# A nanobody against a coiled-coil protein, swap by swap

The target is a coiled coil domain-containing protein from Betaproteobacteria: MSKREDYLALMEKQLAEWKEQIEPLLAEAEQWEVRVKRQYETNIETLHTKRKEALQHLSDLQQANDENWEQIKTNTDAAWEALKEMTERLRTVKKK

The starting binder is a nanobody (VHH): EVQLVESGGGLVQAGGSLRLSCVASGITLDSDLLAWYRQPPGNERDWVASIILGRPGYLDSVKGRFTVSRDNAKNTLYLQMNSLEPEDTATYYCWDADRSIWGQGTLVTVSS

Predicted structure:
């Protein structure tokens, strides 16, 4: 497989694994005050939107070839890193 | 219970065709990322084709020979495989990536 095809398979797995990480975050919010819970759920909805943006880049990558995929890879990496950073900020939120 | 069940594998001569089916039960097969992977004997599971946000994409070596599609009415993901080559010999798995569910696999053997 080409480097582009290897990258595509890796990113598919990473975006799938990310989806599994979100479910516990929603369950945790059920224990919070209503105003805090609502704000947290809005942030999780934003994460789902960001994931779809990353999936759109990956869909574009499927249509590219080995000679023109590097800009799409850069955009995909950036979207993935942004999604990871936002997820980690939500995971570190503490209720006291 | 939620599961994916592949079928349609078998023994075929080089140049032949097979259609693989992946039937979902317990869920609607509406995930944004659906895929076929294959595991050649003694090797790792490798990507073959995906549908991402409704658009199909393919491993370069199968492009033009394989077609991935989804039939929502039958809750089924398909892989049409034409012009099969001995190198296509593998166990084929369907994957619902959004739900993190793999099927059990269906064996395809292509003889020369």
């Amino acid at each position: 497989m080409s480097k582009r095809e290897d990258y595509l398979a890796l990113m598919e797995k990473q975006l799938a694994e990310w989806k599994e990480q979100i479910e516990p975050l929603l369950a945790e919010a059920e224990q919070w005050e209503v105003r805090v819970k609502r704000q947290y759920e809005t942030n999780i909805e934003t994460l789902h939107t960001k994931r779809k943006e990353a999936l759109q880049h990956l869909s574009d990558l499927q249509q590219a070839n080995d000679e023109n995929w590097e800009q799409i890879k850069t955009n995909t990496d950036a979207a993935w890193e942004a999604l990871k950073e936002m997820t980690e900020r939500l995971r570190t939120v503490k209720k006291k | 219970e939620v599961q994916l069940v592949e079928s349609g594998g078998g023994l075929v001569q080089a140049g032949g065709s097979l259609r693989l089916s992946c039937v979902a039960s317990g869920i609607t097969l509406d995930s944004d990322l659906l895929a076929w992977y294959r595991q050649p004997p003694g090797n790792e599971r490798d990507w073959v084709a995906s549908i991402i946000l409704g658009r199909p994409g393919y491993l370069d070596s199968v492009k033009g020979r394989f077609t991935v599609s989804r039939d929502n009415a039958k809750n089924t993901l398909y892989l049409q495989m034409n012009s099969l080559e001995p190198e296509d010999t593998a166990t084929y798995y369907c994957w619902d990536a959004d739900r993190s569910i793999w099927g059990q696999g269906t064996l395809v053997t292509v003889s020369s």

The site spans two helical stretches of the target, Arg4 to Glu23 and Arg51 to Gln63, and the loop just beyond. Target Leu8, Leu15, Leu55 and Leu58 offer hydrophobic surface amid charged and polar residues.

The binder's CDR2 loop lies against the second stretch, and its CDR1 residue Asp32 pairs with target Lys52. CDR3 reaches both stretches, while the framework meets the first. Binder numbering is sequential, following no antibody scheme. Every structure and binding outcome here is predicted rather than measured.

## CDR2 and the CDR3 edge

Round 1 puts phenylalanine in place of binder Ile52, proline in place of Gly57 and glycine in place of Ser100. Ile52 rests against target Leu55, Leu58, Ser59 and Gln62, Gly57 grazes target Gln62 and Gln63, and Ser100 hydrogen-bonds to target Glu20. The change is predicted to hurt binding badly. No reliable complex emerges, so the swaps' effects cannot be separated.

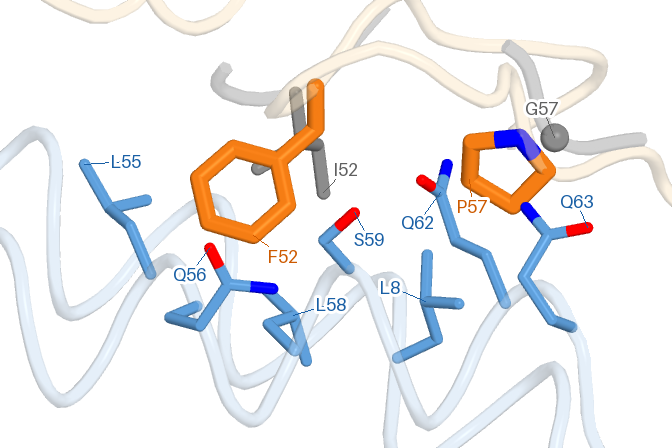
Phenylalanine for Ile52 and proline for Gly57, overlaid on the earlier pose near target Leu55 and Gln62, with old side chains gray, new ones orange and target residues blue. Here and below, any dashes link polar atoms that lie close in one sampled model; the text goes by what most predictions agree on, which may be fewer bonds.

Round 2 tries only serine in place of binder Gly57, at the fringe of target Gln62 and Gln63. The computed binding verdict is much worse. The binder has no dependable placement, perhaps because this position needs glycine's small size or backbone freedom.

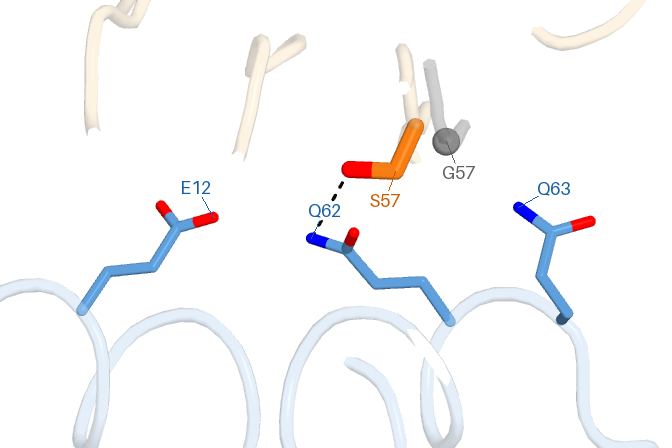
Serine for Gly57, with target Glu12, Gln62 and Gln63.

Round 3 puts phenylalanine in place of binder Ser50, aspartate in place of Tyr58 and glutamate in place of Ser100. The serines hydrogen-bond to target Glu12 and Glu20 respectively, and Tyr58 brushes target Glu5. The variant is expected to fall far short of the running best, still the starting design. Its contacts are uncertain, but new acids beside target glutamates could be repelled, and phenylalanine lacks serine's hydroxyl.

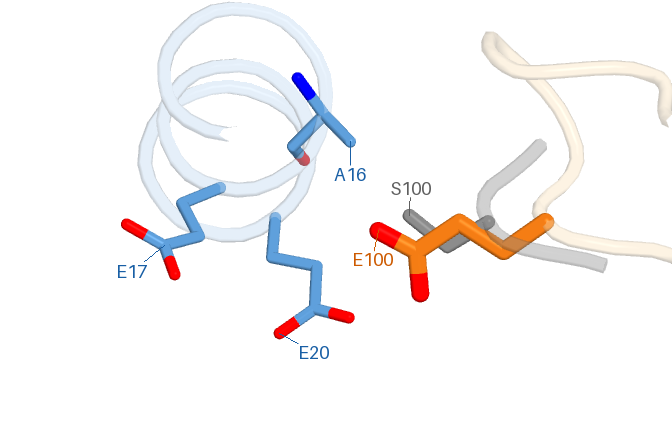
Glutamate for Ser100, with target Ala16, Glu17 and Glu20.

Round 4 tries threonine in place of binder Ser100, the partner of target Glu20. The swap is predicted to help binding, and it enters the running best. Thr100 leans on Glu20 without the hydrogen bond, while binder Gly57 gains a backbone hydrogen bond with target Gln62. The extra methyl group may settle the binder a little differently.

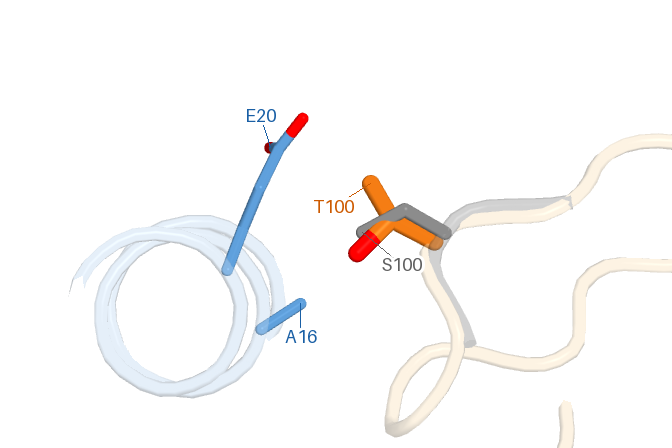
Threonine for Ser100, with target Ala16 and Glu20.

## The surface around target Leu15 and Leu55

Round 5 puts isoleucine in place of binder Leu53, glutamine in place of Trp95 and tryptophan in place of Ala97. Leu53 lies against target Lys52, Leu55 and Gln56, Trp95 covers target Glu12, Lys13 and Ala16, and Ala97 just reaches target Ala16 and Arg51. The verdict on modelled binding is an improvement, and all three swaps carry forward.

Trp97 now spreads across target Leu15, Ala16, Lys19 and Leu55, with a backbone hydrogen bond to Lys19. Gln95 has no lasting contact, and Ile53 only skims the target. Elsewhere, binder Asp32 gains a salt bridge to target Arg51 and binder Arg55 a hydrogen bond to target Gln63, while binder Leu33 loses its packing. A large ring bridging both helices plausibly explains the gain, though this round alone cannot assign credit.

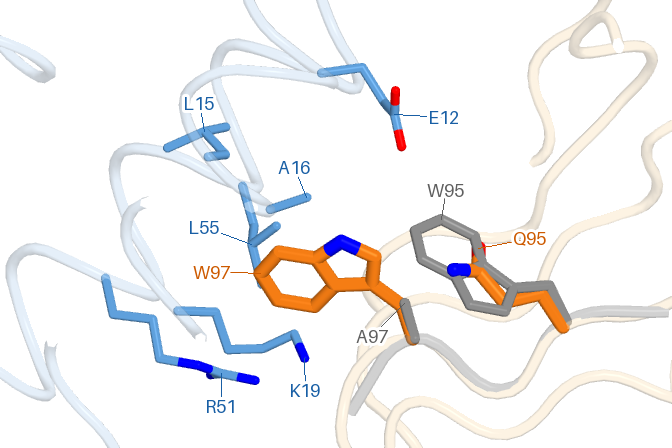
Tryptophan for Ala97 and glutamine for Trp95 near target Leu15, Ala16 and Lys19, with the old binder overlaid on the new pose.

Round 6 puts threonine in place of binder Ile52, serine in place of Arg55 and glutamate in place of Trp97. Ile52 meets target Leu55, Leu58 and Ser59, Arg55 bonds to target Asp60 and Gln63, and Trp97 bridges the helices. Binding is expected to fall well below the running best. No trustworthy pose results, plausibly because hydrophobic surface and a salt-bridging charge disappear together.

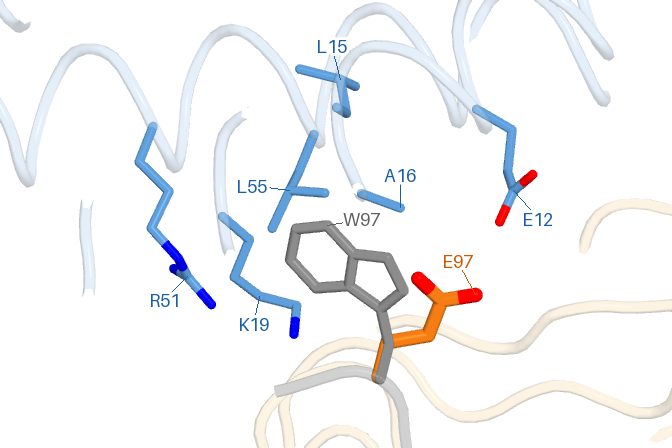
Glutamate for Trp97, overlaid on the earlier pose near target Leu15, Lys19 and Leu55.

Round 7 tries proline in place of binder Ile52, which sits on target Leu55, Leu58 and Ser59. This change sharply hurts predicted binding. The binder shifts, leaving Pro52 against target Gln56 and Ser59, and it loses the salt bridge to target Lys52 and the hydrogen bonds to target Gln63. Proline probably covers the leucines poorly and constrains the loop.

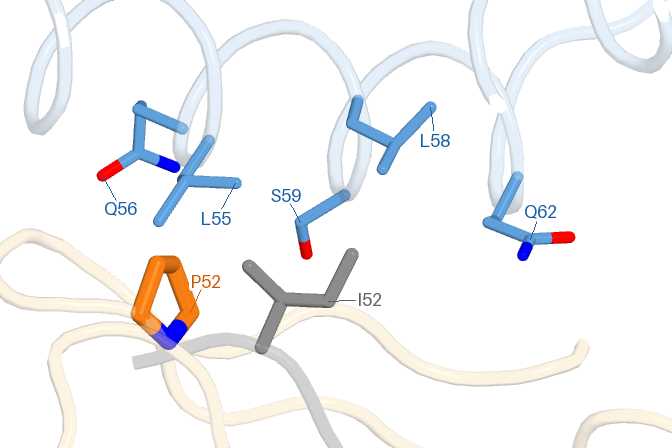
Proline for Ile52, with target Leu55, Gln56, Leu58 and Ser59.

Round 8 puts alanine in place of binder Trp97, asparagine in place of Arg99 and serine in place of Thr100. Trp97 spans target Leu15 and Leu55, Arg99 has no regular partner, and Thr100 by now hydrogen-bonds to target Lys19. The binding verdict is a large predicted loss. The complex is too uncertain to read, though the missing ring is a natural suspect.

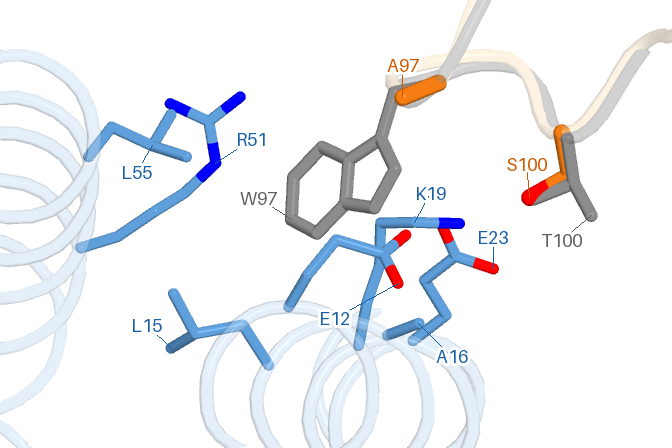
Alanine for Trp97 and serine for Thr100, overlaid on the earlier pose near target Leu15, Lys19 and Glu23.

## Around target Arg51 and the neighbouring leucines

Round 9 puts isoleucine in place of binder Gly54, glutamate in place of Asp98 and glycine in place of Thr100. Gly54 has no persistent contact, Asp98 forms a salt bridge with target Arg51, and Thr100 bonds to target Lys19. The variant is expected to trail the running best by a wide margin. Glutamate keeps the charge, so reach or loop shape may be responsible, but there is no reliable structure to check.

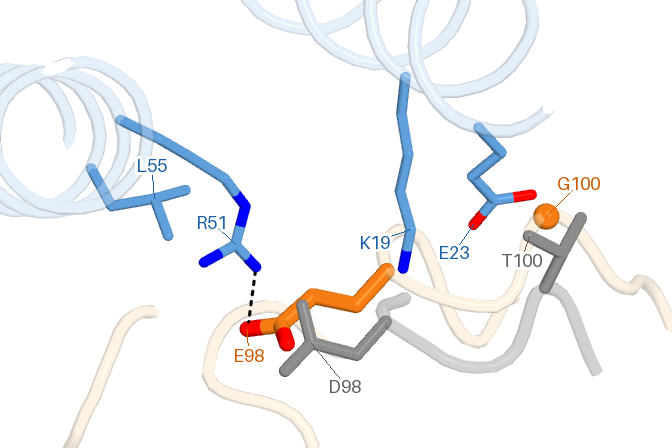
Glutamate for Asp98 and glycine for Thr100, with target Lys19 and Arg51.

Round 10 puts phenylalanine in place of binder Ile53, serine in place of Gly57 and asparagine in place of Asp98. Ile53 skims target Lys52, Leu55 and Gln56, Gly57 grazes target Gln62, and Asp98 pairs with target Arg51. The change is computed to hurt binding greatly, leaving no convincing pose. Losing the charge may contribute, as may the serine, which is damaging alone in round 2.

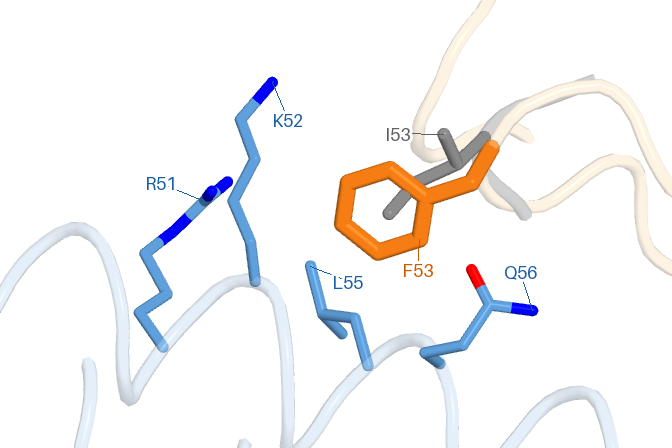
Phenylalanine for Ile53, overlaid on the earlier pose near target Lys52, Leu55 and Gln56.

Round 11 tries glycine in place of binder Ile52, the side chain against target Leu55, Leu58 and Ser59. The modelled verdict is far weaker binding, with the binder's position unresolved. Together with the proline result, this suggests that those leucines need a substantial hydrophobic partner.

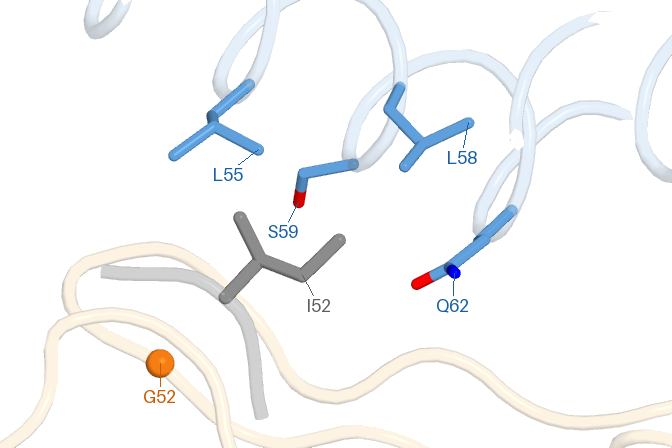
Glycine for Ile52, overlaid on the earlier pose near target Leu55, Leu58 and Ser59.

Round 12 puts serine in place of binder Gly57, alanine in place of Trp97 and serine in place of Thr100. On the target, these respectively brush Gln62, span Leu15 and Leu55, and bond to Lys19. The variant is expected to bind far less well than the running best. Its contacts cannot be trusted, and either crowding at 57 or lost packing at 97 could be enough.

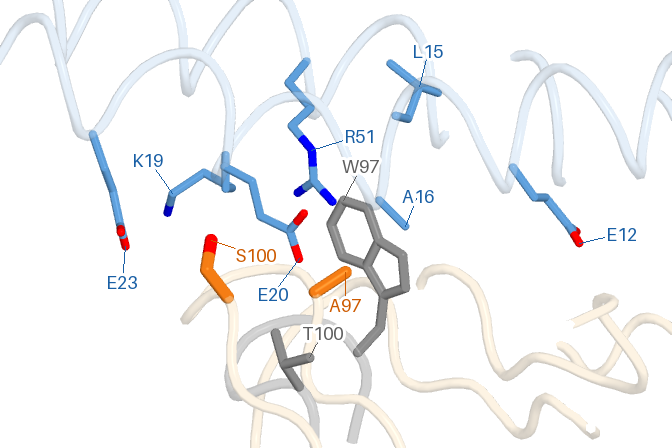
Alanine for Trp97 and serine for Thr100, with target Leu15, Lys19 and Glu20.

Round 13 tries only alanine in place of binder Trp97, which covers target Leu15, Ala16, Lys19 and Leu55. The swap severely hurts predicted binding, and no credible complex remains. The running best thus depends on this tryptophan, which supports its proposed role in round 5 without showing whether the accompanying swaps help.

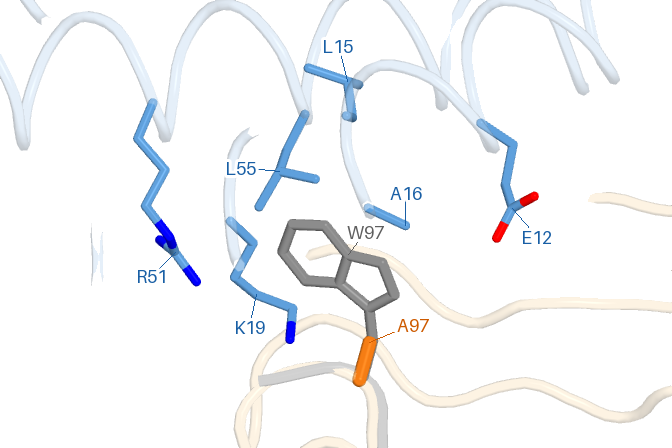
Alanine for Trp97, overlaid on the earlier pose near target Leu15, Ala16, Lys19 and Leu55.

## The helix end at target Gln62 and Gln63

Round 14 tries asparagine in place of binder Pro56, whose backbone hydrogen-bonds to target Gln63. The computed verdict is roughly steady binding, and the running best keeps proline. Asn56 makes the same bond, presumably because a backbone contact does not require the proline ring.

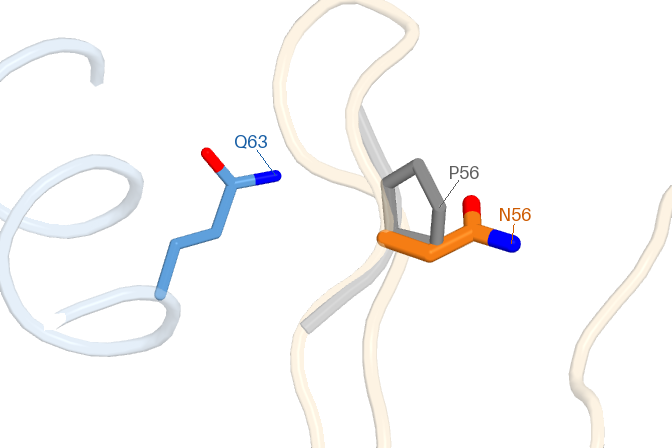
Asparagine for Pro56, with target Gln63.

Round 15 tries leucine in place of binder Pro56, again at the bond to target Gln63. This variant is expected to fall far short of the running best. It has no dependable pose, so contacts do not explain why leucine differs so much from asparagine.

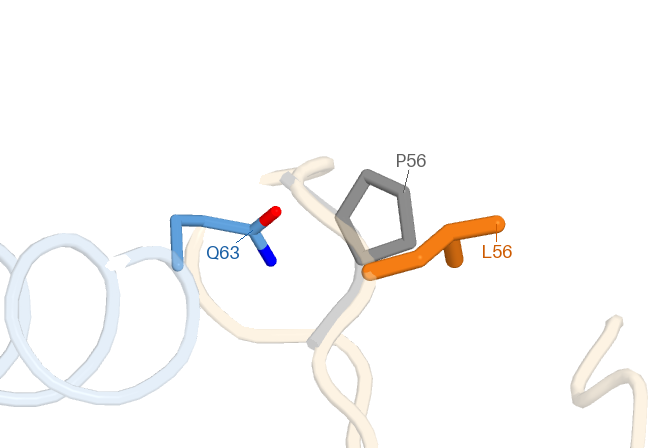
Leucine for Pro56, with target Gln63.

Round 16 puts isoleucine in place of binder Leu33, histidine in place of Ser50 and arginine in place of Pro56. Leu33 lightly touches target Leu55 and Leu58, Ser50 now hydrogen-bonds to target Gln62, and Pro56 bonds to target Gln63. The change is predicted to hurt binding heavily. The arrangement is uncertain; added bulk at 50 or 56 is one possible cause.

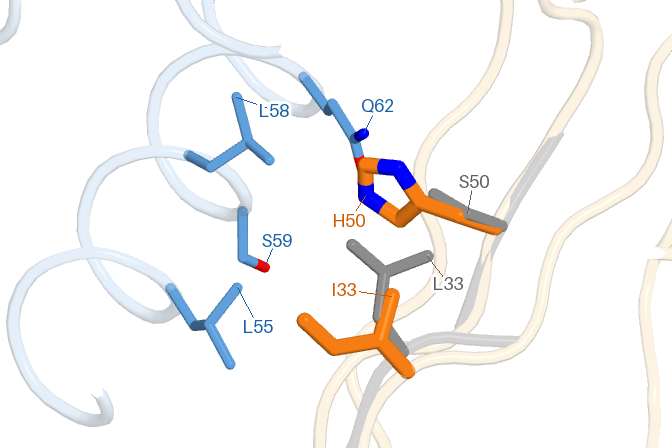
Histidine for Ser50 and isoleucine for Leu33, overlaid on the earlier pose near target Leu55, Leu58 and Gln62.

## Either side of target Leu55

Round 17 tries methionine in place of binder Trp97, the ring over target Leu15, Ala16, Lys19 and Leu55. The predicted binding verdict is much worse. Met97 reaches target Ala16, Arg51 and Leu55 but gives up Leu15 and Lys19, and binder Asp32 loses its salt bridge to Arg51. Hydrophobicity alone seems insufficient without the broad, flat ring.

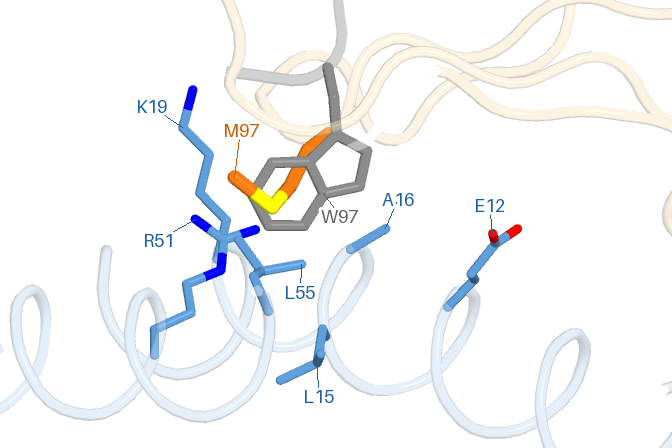
Methionine for Trp97, with target Leu15, Ala16, Arg51 and Leu55.

Round 18 tries aspartate in place of binder Ile53, which only grazes target Lys52, Leu55 and Gln56. The variant is expected to lag far behind the running best in binding. Asp53 holds no stable contact, even with Lys52. So small a contact loss hardly explains the result, though a charge beside target Leu55 may be costly.

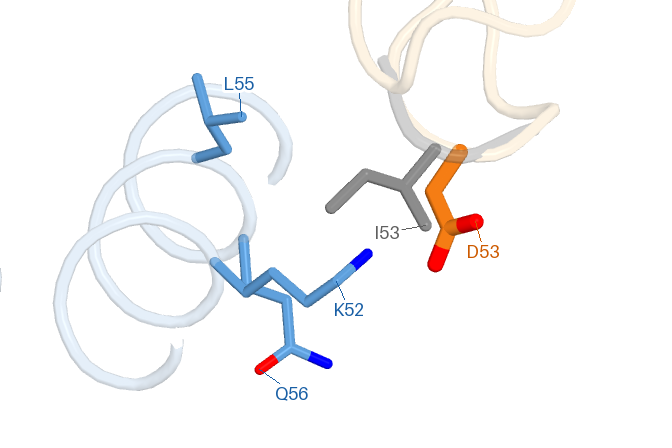
Aspartate for Ile53, with target Lys52, Leu55 and Gln56.

Round 19 puts tyrosine in place of binder Ile52, leucine in place of Ile53 and serine in place of Thr100. Ile52 rests on target Leu55, Leu58 and Ser59, Ile53 skims the same helix, and Thr100 bonds to target Lys19. The change greatly hurts modelled binding and yields no reliable complex. Leucine and serine both occur in the starting design, so tyrosine's bulk is the likeliest cause, though untested alone.

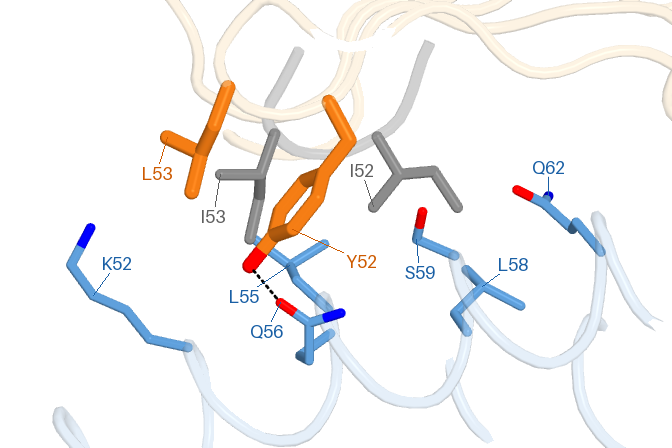
Tyrosine for Ile52 and leucine for Ile53, with target Leu55, Gln56 and Leu58.

## The whole interface

The best design overall comes from round 5 and is predicted to bind far better than the start, with moderate confidence in its interface. It carries Ile53, Gln95, Trp97 and Thr100: EVQLVESGGGLVQAGGSLRLSCVASGITLDSDLLAWYRQPPGNERDWVASIIIGRPGYLDSVKGRFTVSRDNAKNTLYLQMNSLEPEDTATYYCQDWDRTIWGQGTLVTVSS

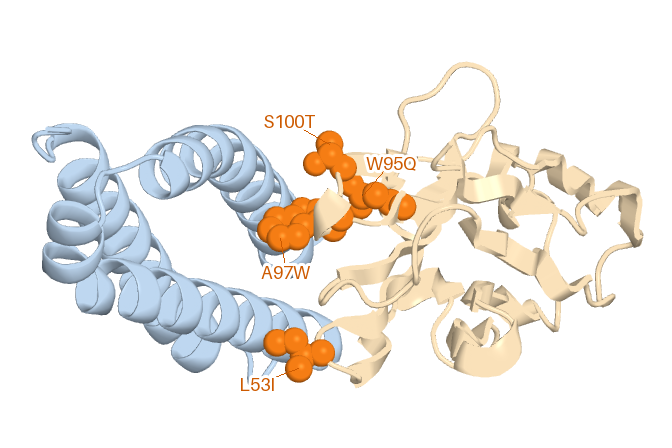
The final complex, with the target pale blue, the binder pale orange and side chains that differ from the start as orange spheres.

The predictions favor two hydrophobic anchors on the binder: tryptophan at 97, spanning target Leu15 and Leu55, and isoleucine at 52, against target Leu55 and Leu58. Around them, the favored design matches charges, with binder Asp32 facing target Arg51 and Lys52, binder Asp98 facing target Arg51, binder Arg55 facing target Asp60, and binder Asp60 facing target Arg4. None of these pairs is tested in isolation.

At the binder's edges, the predictions favor glycine at 57, threonine at 100, an aliphatic side chain at 53, and proline or asparagine at 56. They argue against alanine or methionine at 97, glycine or proline at 52, aspartate at 53, leucine at 56 and serine at 57. Even a position that hardly meets this target may have little freedom to change.